# Fitting a nanobody to the strands of a DUF4377 protein

The surface this nanobody covers is mostly beta strand, with exposed tyrosines among many aspartates and glutamates. It belongs to a DUF4377 domain-containing protein from Flavobacteriaceae. Every structure and binding effect described here is computed, and nothing has been measured.

Target sequence: MKAFILLFTLASLGFTKITQETVTMKASFDGFEDGYYYFTDEEDNNFYFETISKEAAEKYNLLEDEFIGETFEVTYKIETKTDENDEEYESYSIVKLQLIEEE

Starting nanobody: QVQLQESGGGLVQPGGSLRLSCAASGFPFRFYSMYWVRQAPEKGLEWVSTISSKRGTPYYKDSVKGRFTVSRDNAKNTLYLQMNSLKPEDAAQYYCAKQRYPIGPADLENVPYLYRGQGTQVTVSS

Predicted structure:
């Protein structure tokens, strides 16, 4: 099983990339601190994102306080990474942001 | 480096009161929902209380409602649990905890996945 992954995985890697999941949610921006972007959804779930896409960062400068308290449609992805102790953890990354305004 | 340091445990008689404190550092405390969990001998970790980050909304396990009060002071990075009318079944090691994963649960069944301190012992003897 393990040894066959290489030939299978060229095609599977392509399909895996296509099926890599993103999640979209509605959440308010709480601020940026210590390298993380903090959001809270309507159910009081706290989210912190390790990274942000260049596209989203150029669209909204979250390093300033202009958008604190504003509600976004947040599209994010989850990547498995390994820490210094060889333990896996999930890293959350912002892929897209869209400000939600009500007129 | 996240640090959570609980204090205020001790020995009390049934009906007594204790106030637990938790000093937090190494993360922006004000952005995190904070949790009290406990573990009695031969039992798993049990959720006791949660307090939300921004609104300070408290949530309690049914068996402690009306007896326990959770609070926080974001300026001091400190979490509190006032425990009144203590019962023998409340005896446990009490832990202050925060979300370990990037999504903090309002879902209370994820207790084992919280980052917790070393705890403080509460003993209730008749």
């Amino acid at each position: 099983m393990k040894a066959f992954i290489l030939l299978f995985t060229l095609a599977s890697l392509g399909f895996t990339k296509i099926t890599q999941e993103t999640v979209t949610m509605k959440a308010s921006f709480d601020g940026f601190e210590d390298g993380y972007y903090y959001f809270t959804d309507e159910e009081d779930n706290n989210f912190y994102f390790e990274t942000i896409s260049k596209e989203a960062a150029e669209k909204y400068n979250l390093l300033e306080d202009e958008f604190i308290g504003e509600t976004f449609e947040v599209t994010y992805k989850i990547e498995t990474k390994t820490d210094e102790n060889d333990e896996e953890y999930e890293s959350y990354s912002i892929v897209k942001l869209q400000l939600i305004e009500e007129e | 480096q996240v640090q959570l340091q609980e204090s205020g445990g001790g020995l009390v008689q049934p009906g007594g009161s204790l106030r637990l404190s938790c000093a937090a550092s190494g993360f922006p405390f004000r952005f995190y929902s904070m949790y009290w969990v406990r573990q009695a001998p031969e039992k798993g970790l049990e959720w006791v209380s949660t307090i939300s980050s921004k609104r300070g909304t408290p949530y309690y396990k049914d068996s402690v409602k009306g007896r326990f009060t959770v609070s926080r002071d974001n300026a001091k990075n400190t979490l509190y649990l006032q425990m009144n009318s203590l019962k023998p079944e409340d005896a446990a090691q009490y832990y202050c905890a925060k979300q370990r994963y990037p999504i903090g649960p309002a879902d209370l069944e994820n207790v084992p996945y919280l980052y917790r301190g070393q705890g403080t012992q509460v003993t209730v003897s008749s």

Numbering runs sequentially along each chain, without an antibody scheme. Residues belong to the nanobody unless marked as the target's, and CDR1, CDR2 and CDR3 are its binding loops. Each trial modifies the current lead, the best design so far, and is judged against it.

## CDR1 and the target's tyrosines

Trial 1 puts glutamate in place of Phe31 and is expected to reduce affinity sharply. The phenylalanine rests against target Asp30 and Tyr38, while the variant has no reliably modelled position on the target. Losing a ring and placing an acid beside another acid may both contribute.

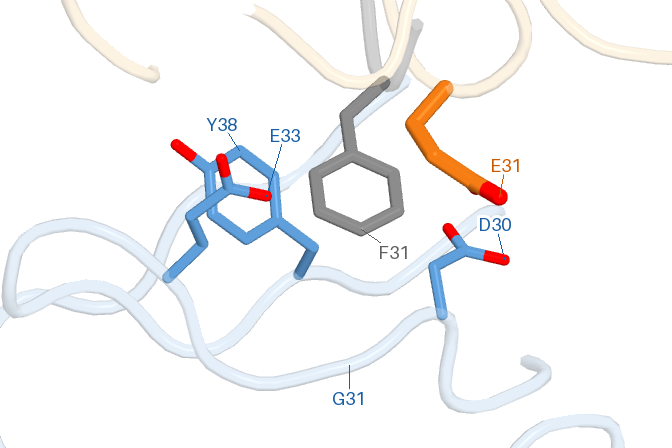
Glutamate (orange) in place of Phe31 (gray), with target Asp30, Glu33 and Tyr38 in blue. Each close-up shows one of several predicted models, with close polar atoms joined by dashes; the text follows the consensus of the predictions, so the two can differ.

With asparagine in place of Tyr32, trial 2 is predicted to bind more weakly. The tyrosine hydrogen-bonds to target Tyr38 and lies against both that ring and target Tyr48. Asparagine only grazes target Tyr38 and Asn46, probably being too short to fill the same space.

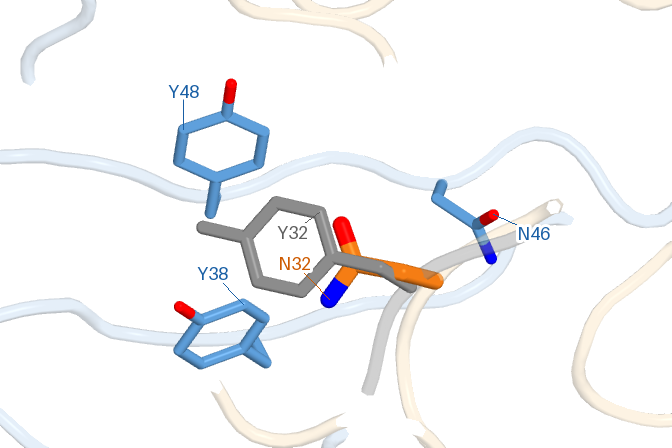
Asparagine in place of Tyr32, beside target Tyr38, Asn46 and Tyr48.

Trial 3 combines threonine in place of Pro28, aspartate in place of Tyr32 and phenylalanine in place of Pro102, and is strongly disfavored by the calculation. The original residues together cover target Glu33, Tyr38, Tyr48 and Tyr92. No dependable complex emerges, and the blame cannot be divided among the substitutions.

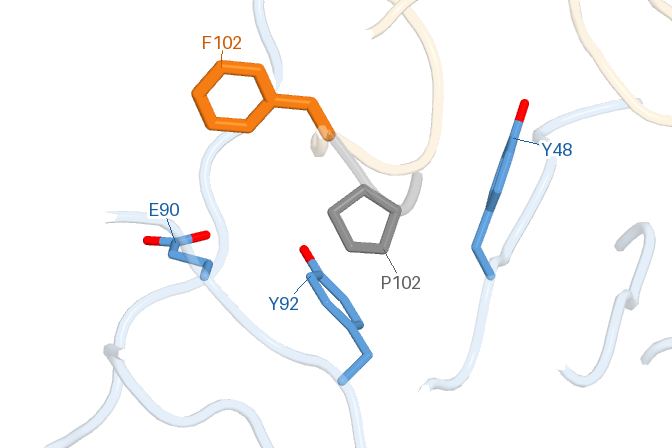
Phenylalanine in place of Pro102, near target Tyr48, Glu90 and Tyr92.

## Around the target strand from Asp44 to Tyr48

Trial 4 brings alanine in place of Ser33, glycine in place of Pro102 and valine in place of Ile103, and is expected to enhance affinity. Proline leans on target Tyr48 and Tyr92 but has no backbone NH to donate. Glycine has one, and it forms a backbone-to-backbone hydrogen bond with target Tyr48.

Ala33 gives up serine's side-chain bond to target Asn46, keeps the backbone bond there and adds another to target Tyr48. Val103 settles against target Phe47 and Tyr92, which isoleucine only brushes. Elsewhere, Ser53 gains a backbone bond to target Asn46, and Arg100 a salt bridge to target Asp83. The loops seem to fit the strand more closely, though no single substitution can claim the credit. All three enter the current lead.

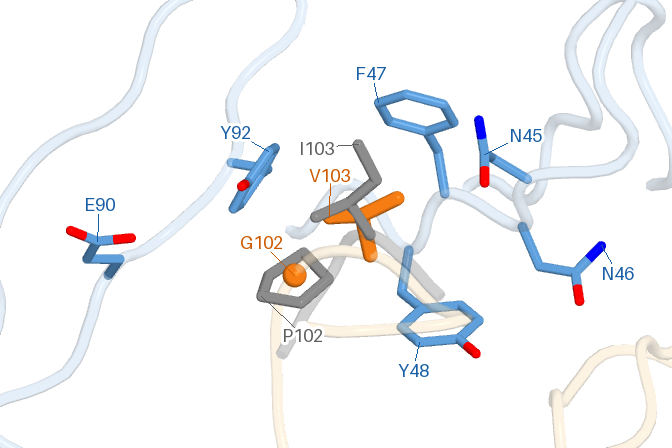
Glycine in place of Pro102 and valine in place of Ile103, with target Phe47, Tyr48 and Tyr92.

In trial 5, with tryptophan in place of Phe31, isoleucine in place of Gln99 and arginine in place of Tyr113, the modelled interaction gets much weaker. Tryptophan extends the ring's contacts to target Gly31 and Glu33, isoleucine stays against target Tyr48, and arginine turns a faint contact with target Glu88 into a bond to its backbone. Ala33 loses its backbone bond to target Asn46, but the contacts hardly explain so large a drop.

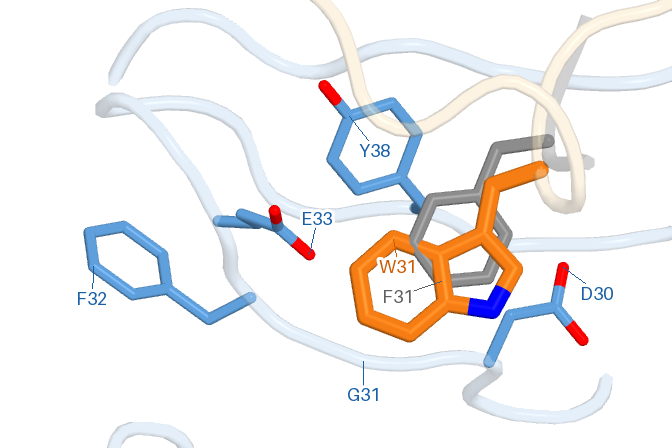
Tryptophan in place of Phe31, with target Asp30, Gly31, Glu33 and Tyr38.

Trial 6, with valine in place of Tyr101 and tryptophan in place of Val103, underperforms in silico. Val101 still touches target Tyr89 and adds target Tyr36, but lacks tyrosine's hydrogen bond to target Asp83. Tryptophan keeps target Phe47 and Tyr92 and reaches target Asn45. The added packing may not repay the lost bond.

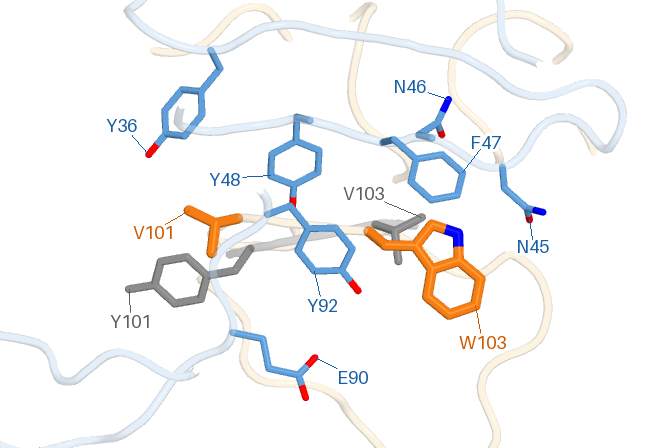
Valine in place of Tyr101 and tryptophan in place of Val103, among target Tyr36, Asn45, Phe47 and Tyr92.

Arginine in place of Pro28, histidine in place of Arg30 and tyrosine in place of Thr57 make up trial 7, which is predicted to bind far more weakly. In the current lead, Pro28 sits against target Glu33 and Tyr38, Arg30 pairs with that glutamate, and Thr57 hydrogen-bonds to target Asp44. The variant's placement is uncertain, though a mostly neutral histidine would likely weaken the salt bridge.

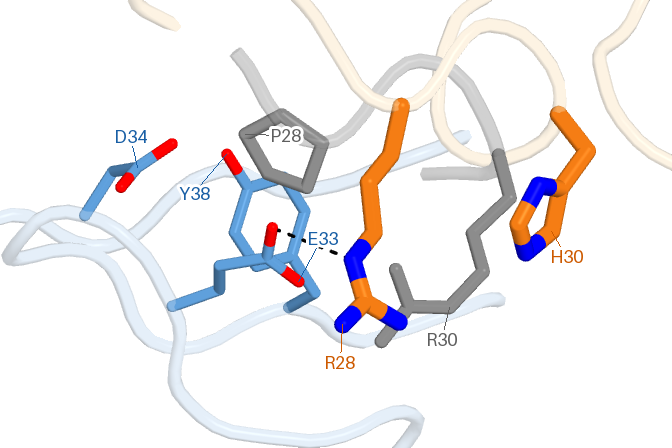
Arginine in place of Pro28 and histidine in place of Arg30, near target Glu33, Asp34 and Tyr38.

Trial 8 uses serine in place of Ala33, lysine in place of Ser52 and phenylalanine in place of Gly102, and is heavily disfavored by the calculation. Positions 33 and 102 both lose their backbone bonds to target Tyr48, and lysine trades serine's bond to target Asp44 for one to target Asn45. Ser53, Thr57 and Arg100 also lose polar contacts, suggesting that the added bulk unseats the loops.

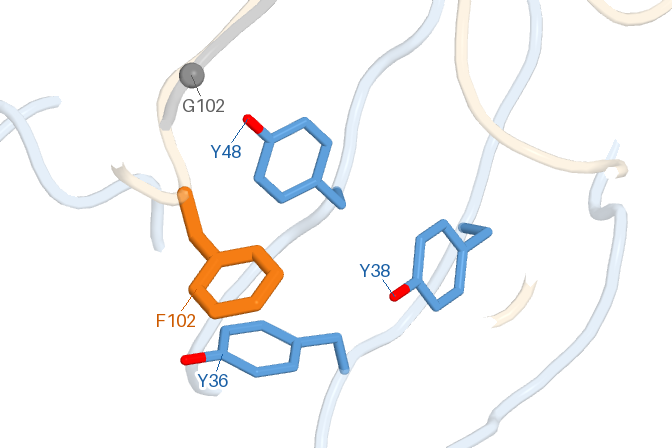
Phenylalanine in place of Gly102, with the old binder laid onto the new pose beside target Tyr36, Tyr38 and Tyr48.

Trial 9 pairs phenylalanine in place of Gly102 with glycine in place of Pro105, and is expected to reduce affinity greatly. Gly102 normally bonds to target Tyr48, and Pro105 rests on target Asn45. With no trustworthy arrangement for the variant, crowding at 102 and a floppier loop remain only possible causes.

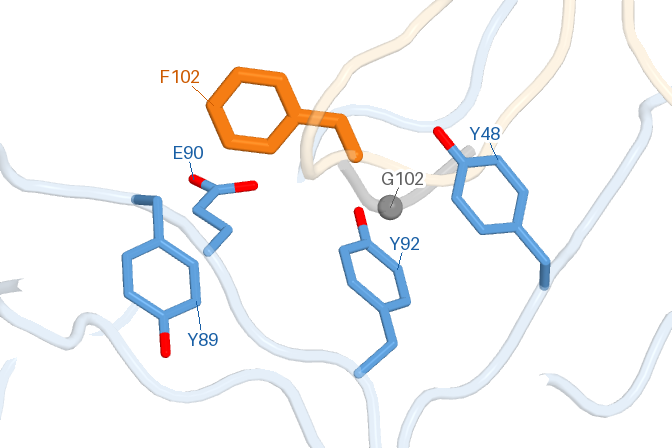
Phenylalanine in place of Gly102, near target Tyr48, Tyr89, Glu90 and Tyr92.

## CDR3 from base to tip

With aspartate in place of Leu114, trial 10 outperforms the current lead in silico. Neither side chain touches the target consistently, so the contacts leave this gain unexplained. Asp114 is carried forward.

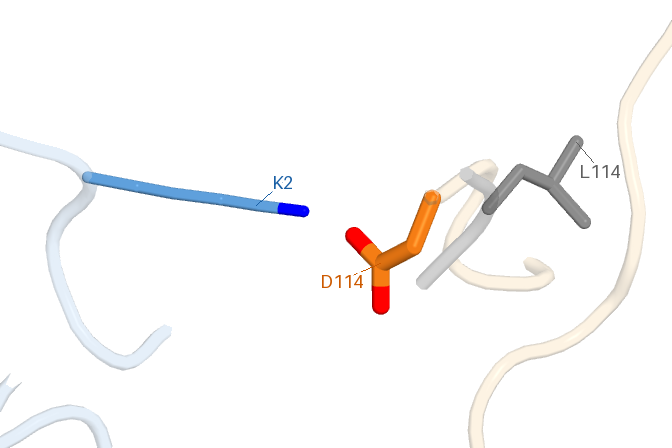
Aspartate in place of Leu114, shown with target Lys2.

Trial 11 introduces tyrosine in place of Phe31, histidine in place of Arg100 and isoleucine in place of Gly102, and the modelled interaction gets far weaker. Tyrosine adds contact with target Glu33, while histidine exchanges salt bridges to target Asp83 and Glu84 for a backbone bond to target Tyr48. Isoleucine meets target Phe47, Phe49 and Tyr92 but loses glycine's backbone pairing. The nanobody shifts, Tyr101 and Val103 lose their packing, and new bonds from Arg55 and Gln99 apparently cannot compensate.

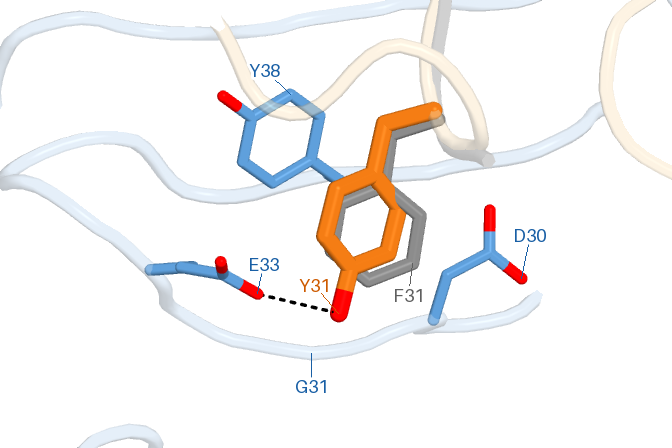
Tyrosine in place of Phe31, beside target Asp30, Glu33 and Tyr38.

Proline in place of Gly102, phenylalanine in place of Val103 and isoleucine in place of Pro105 leave trial 12 predicted to bind more weakly. Proline lies against target Phe47, Tyr48 and Tyr92, but phenylalanine loses most of valine's packing. Ile105, Gln99 and Arg100 gain hydrogen bonds to the strand. These may count for less than the losses, which include the backbone pairing at 102 and 104 and Arg100's salt bridge to target Asp83.

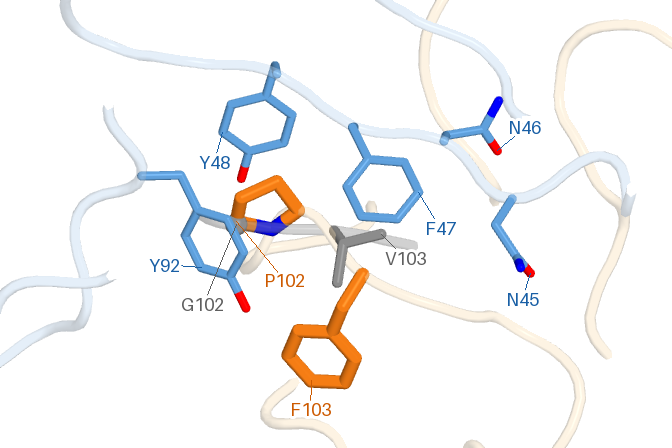
Proline in place of Gly102 and phenylalanine in place of Val103, with target Asn46, Phe47, Tyr48 and Tyr92.

Trial 13, threonine in place of Pro105, leaves predicted affinity essentially unchanged. Proline only skims target Asp44, Asn45 and Asn46, whereas threonine hydrogen-bonds to target Asn45. That bond may merely replace one to water, and the current lead keeps proline.

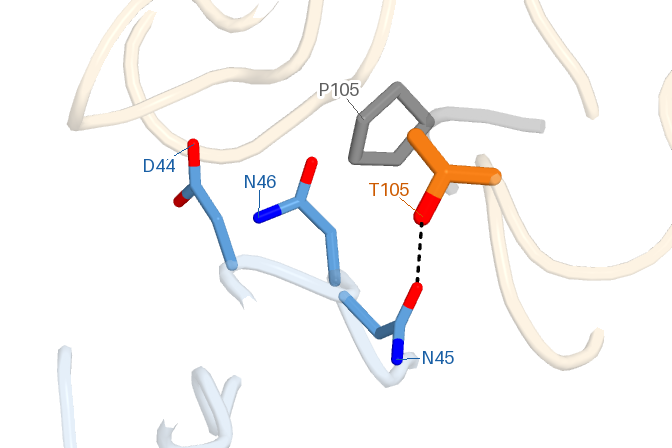
Threonine in place of Pro105, beside target Asp44, Asn45 and Asn46.

## CDR2 and its neighboring loops

Trial 14 sets arginine in place of Ser52, histidine in place of Ser53 and arginine in place of Lys54, and underperforms by a wide margin in silico. The serines bond to target Asp44 and Asn46, while lysine engages target Ser28, Asp30 and Thr40. No convincing complex forms, perhaps because the larger side chains do not fit, however attractive arginine looks beside acids.

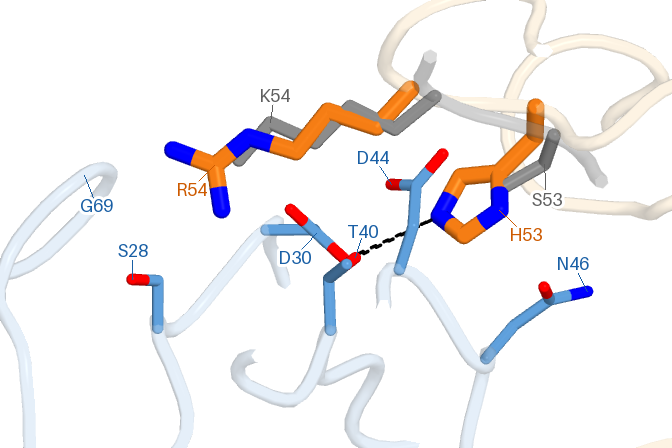
Histidine in place of Ser53 and arginine in place of Lys54, near target Ser28, Asp30, Thr40 and Asn46.

In trial 15, tryptophan in place of Phe31 and phenylalanine in place of Val103 are expected to reduce affinity substantially. Tryptophan adds a hydrogen bond to target Glu33, and position 103 leaves target Tyr92 for target Ala3 and Asn45. Although residues 99 to 101 gain contacts, Pro28 parts from target Tyr38 and Lys54 from target Ser28. The bigger side chains may displace their neighbors.

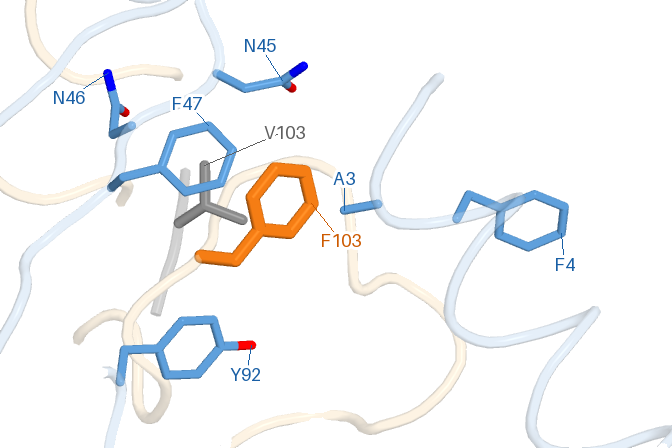
Phenylalanine in place of Val103, with target Ala3, Asn45, Phe47 and Tyr92.

Trial 16 carries histidine in place of Tyr32, asparagine in place of Tyr101 and threonine in place of Gly104, and is strongly disfavored by the calculation. Histidine preserves the ring packing but not the bond to target Tyr38. Position 101 moves from target Asp83 and Tyr89 to target Tyr48 and Tyr92, and threonine swaps backbone pairing with target Asn46 for a bond to target Asn45. Ser53 and Arg100 each lose a bond too, so the cost is probably shared.

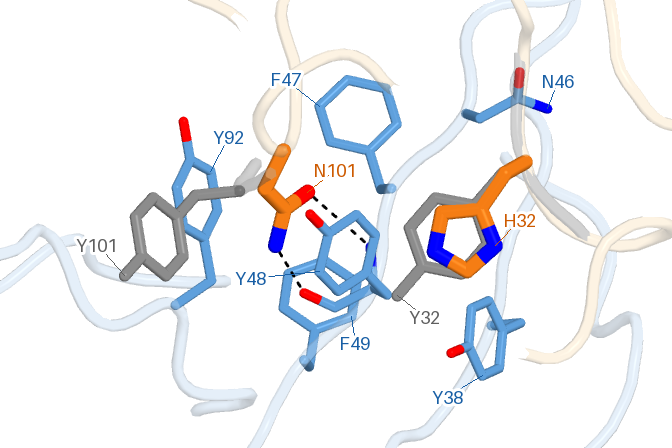
Histidine in place of Tyr32 and asparagine in place of Tyr101, with the old binder laid onto the new pose near target Tyr38, Tyr48 and Tyr92.

With glycine in place of Ser53 and proline in place of Leu108, trial 17 is predicted to bind more tightly. Glycine drops the side-chain bond to target Asn46 but retains the backbone one, and neither residue at 108 makes lasting contact. Val103 gains packing against target Asn45, while Asp114 comes near the similarly charged target Asp83. These mixed changes do not clearly explain the gain, which may reflect loop shape. Both substitutions join the current lead.

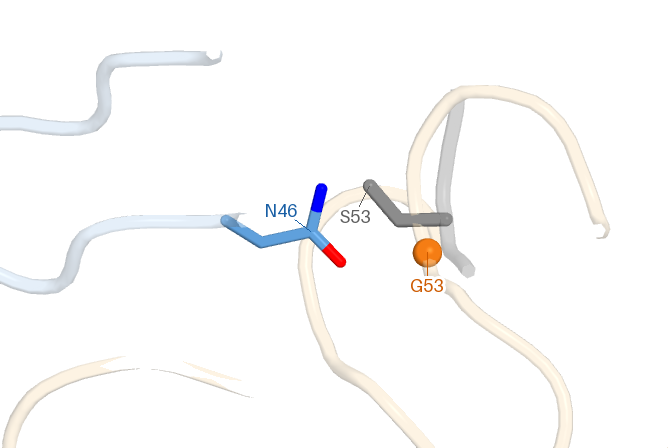
Glycine in place of Ser53, beside target Asn46.

## The whole interface

The best design comes from trial 17 and is predicted to bind far more tightly than the starting nanobody, with a confidently modelled interface. It carries Ala33, Gly53, Gly102, Val103, Pro108 and Asp114.

Final nanobody: QVQLQESGGGLVQPGGSLRLSCAASGFPFRFYAMYWVRQAPEKGLEWVSTISGKRGTPYYKDSVKGRFTVSRDNAKNTLYLQMNSLKPEDAAQYYCAKQRYGVGPADPENVPYDYRGQGTQVTVSS

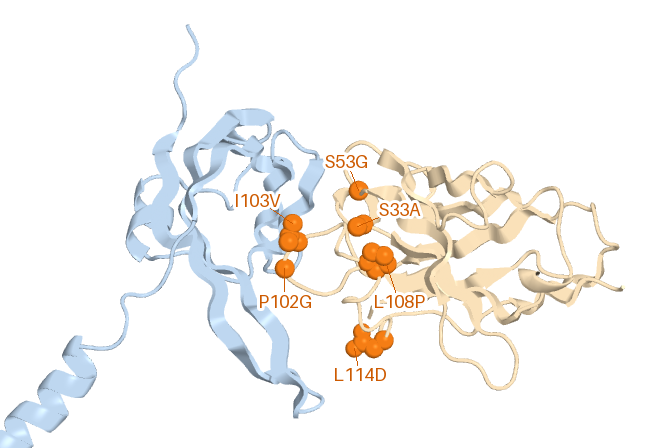
The final complex, with the target pale blue, the nanobody pale orange and the side chains that differ from the start as orange spheres.

The predictions favor small residues along the target strand from Asn46 to Tyr48. Gly102 and Gly104 pair with its backbone, Ala33 and Gly53 add hydrogen bonds through their own backbones, and a compact Val103 fits against target Phe47 and Tyr92. Around target Tyr38, they favor the aromatic rings of Phe31 and Tyr32, each supported by a single-substitution trial.

The favored designs also meet the target's acids with positive or hydrogen-bonding side chains: Arg30 at target Glu33, Lys54 at target Asp30, Ser52 and Thr57 at target Asp44, and Arg100 and Tyr101 at target Asp83. Asp114 is favored for reasons the contacts do not reveal.

The calculations argue against an acid at 31 or a short polar residue at 32. They also disfavor extra bulk at 31, 52 to 54 and 102 to 104, although that evidence comes from combined substitutions. On this surface, they generally prefer intact backbone pairing and salt bridges to the extra contacts of a larger side chain.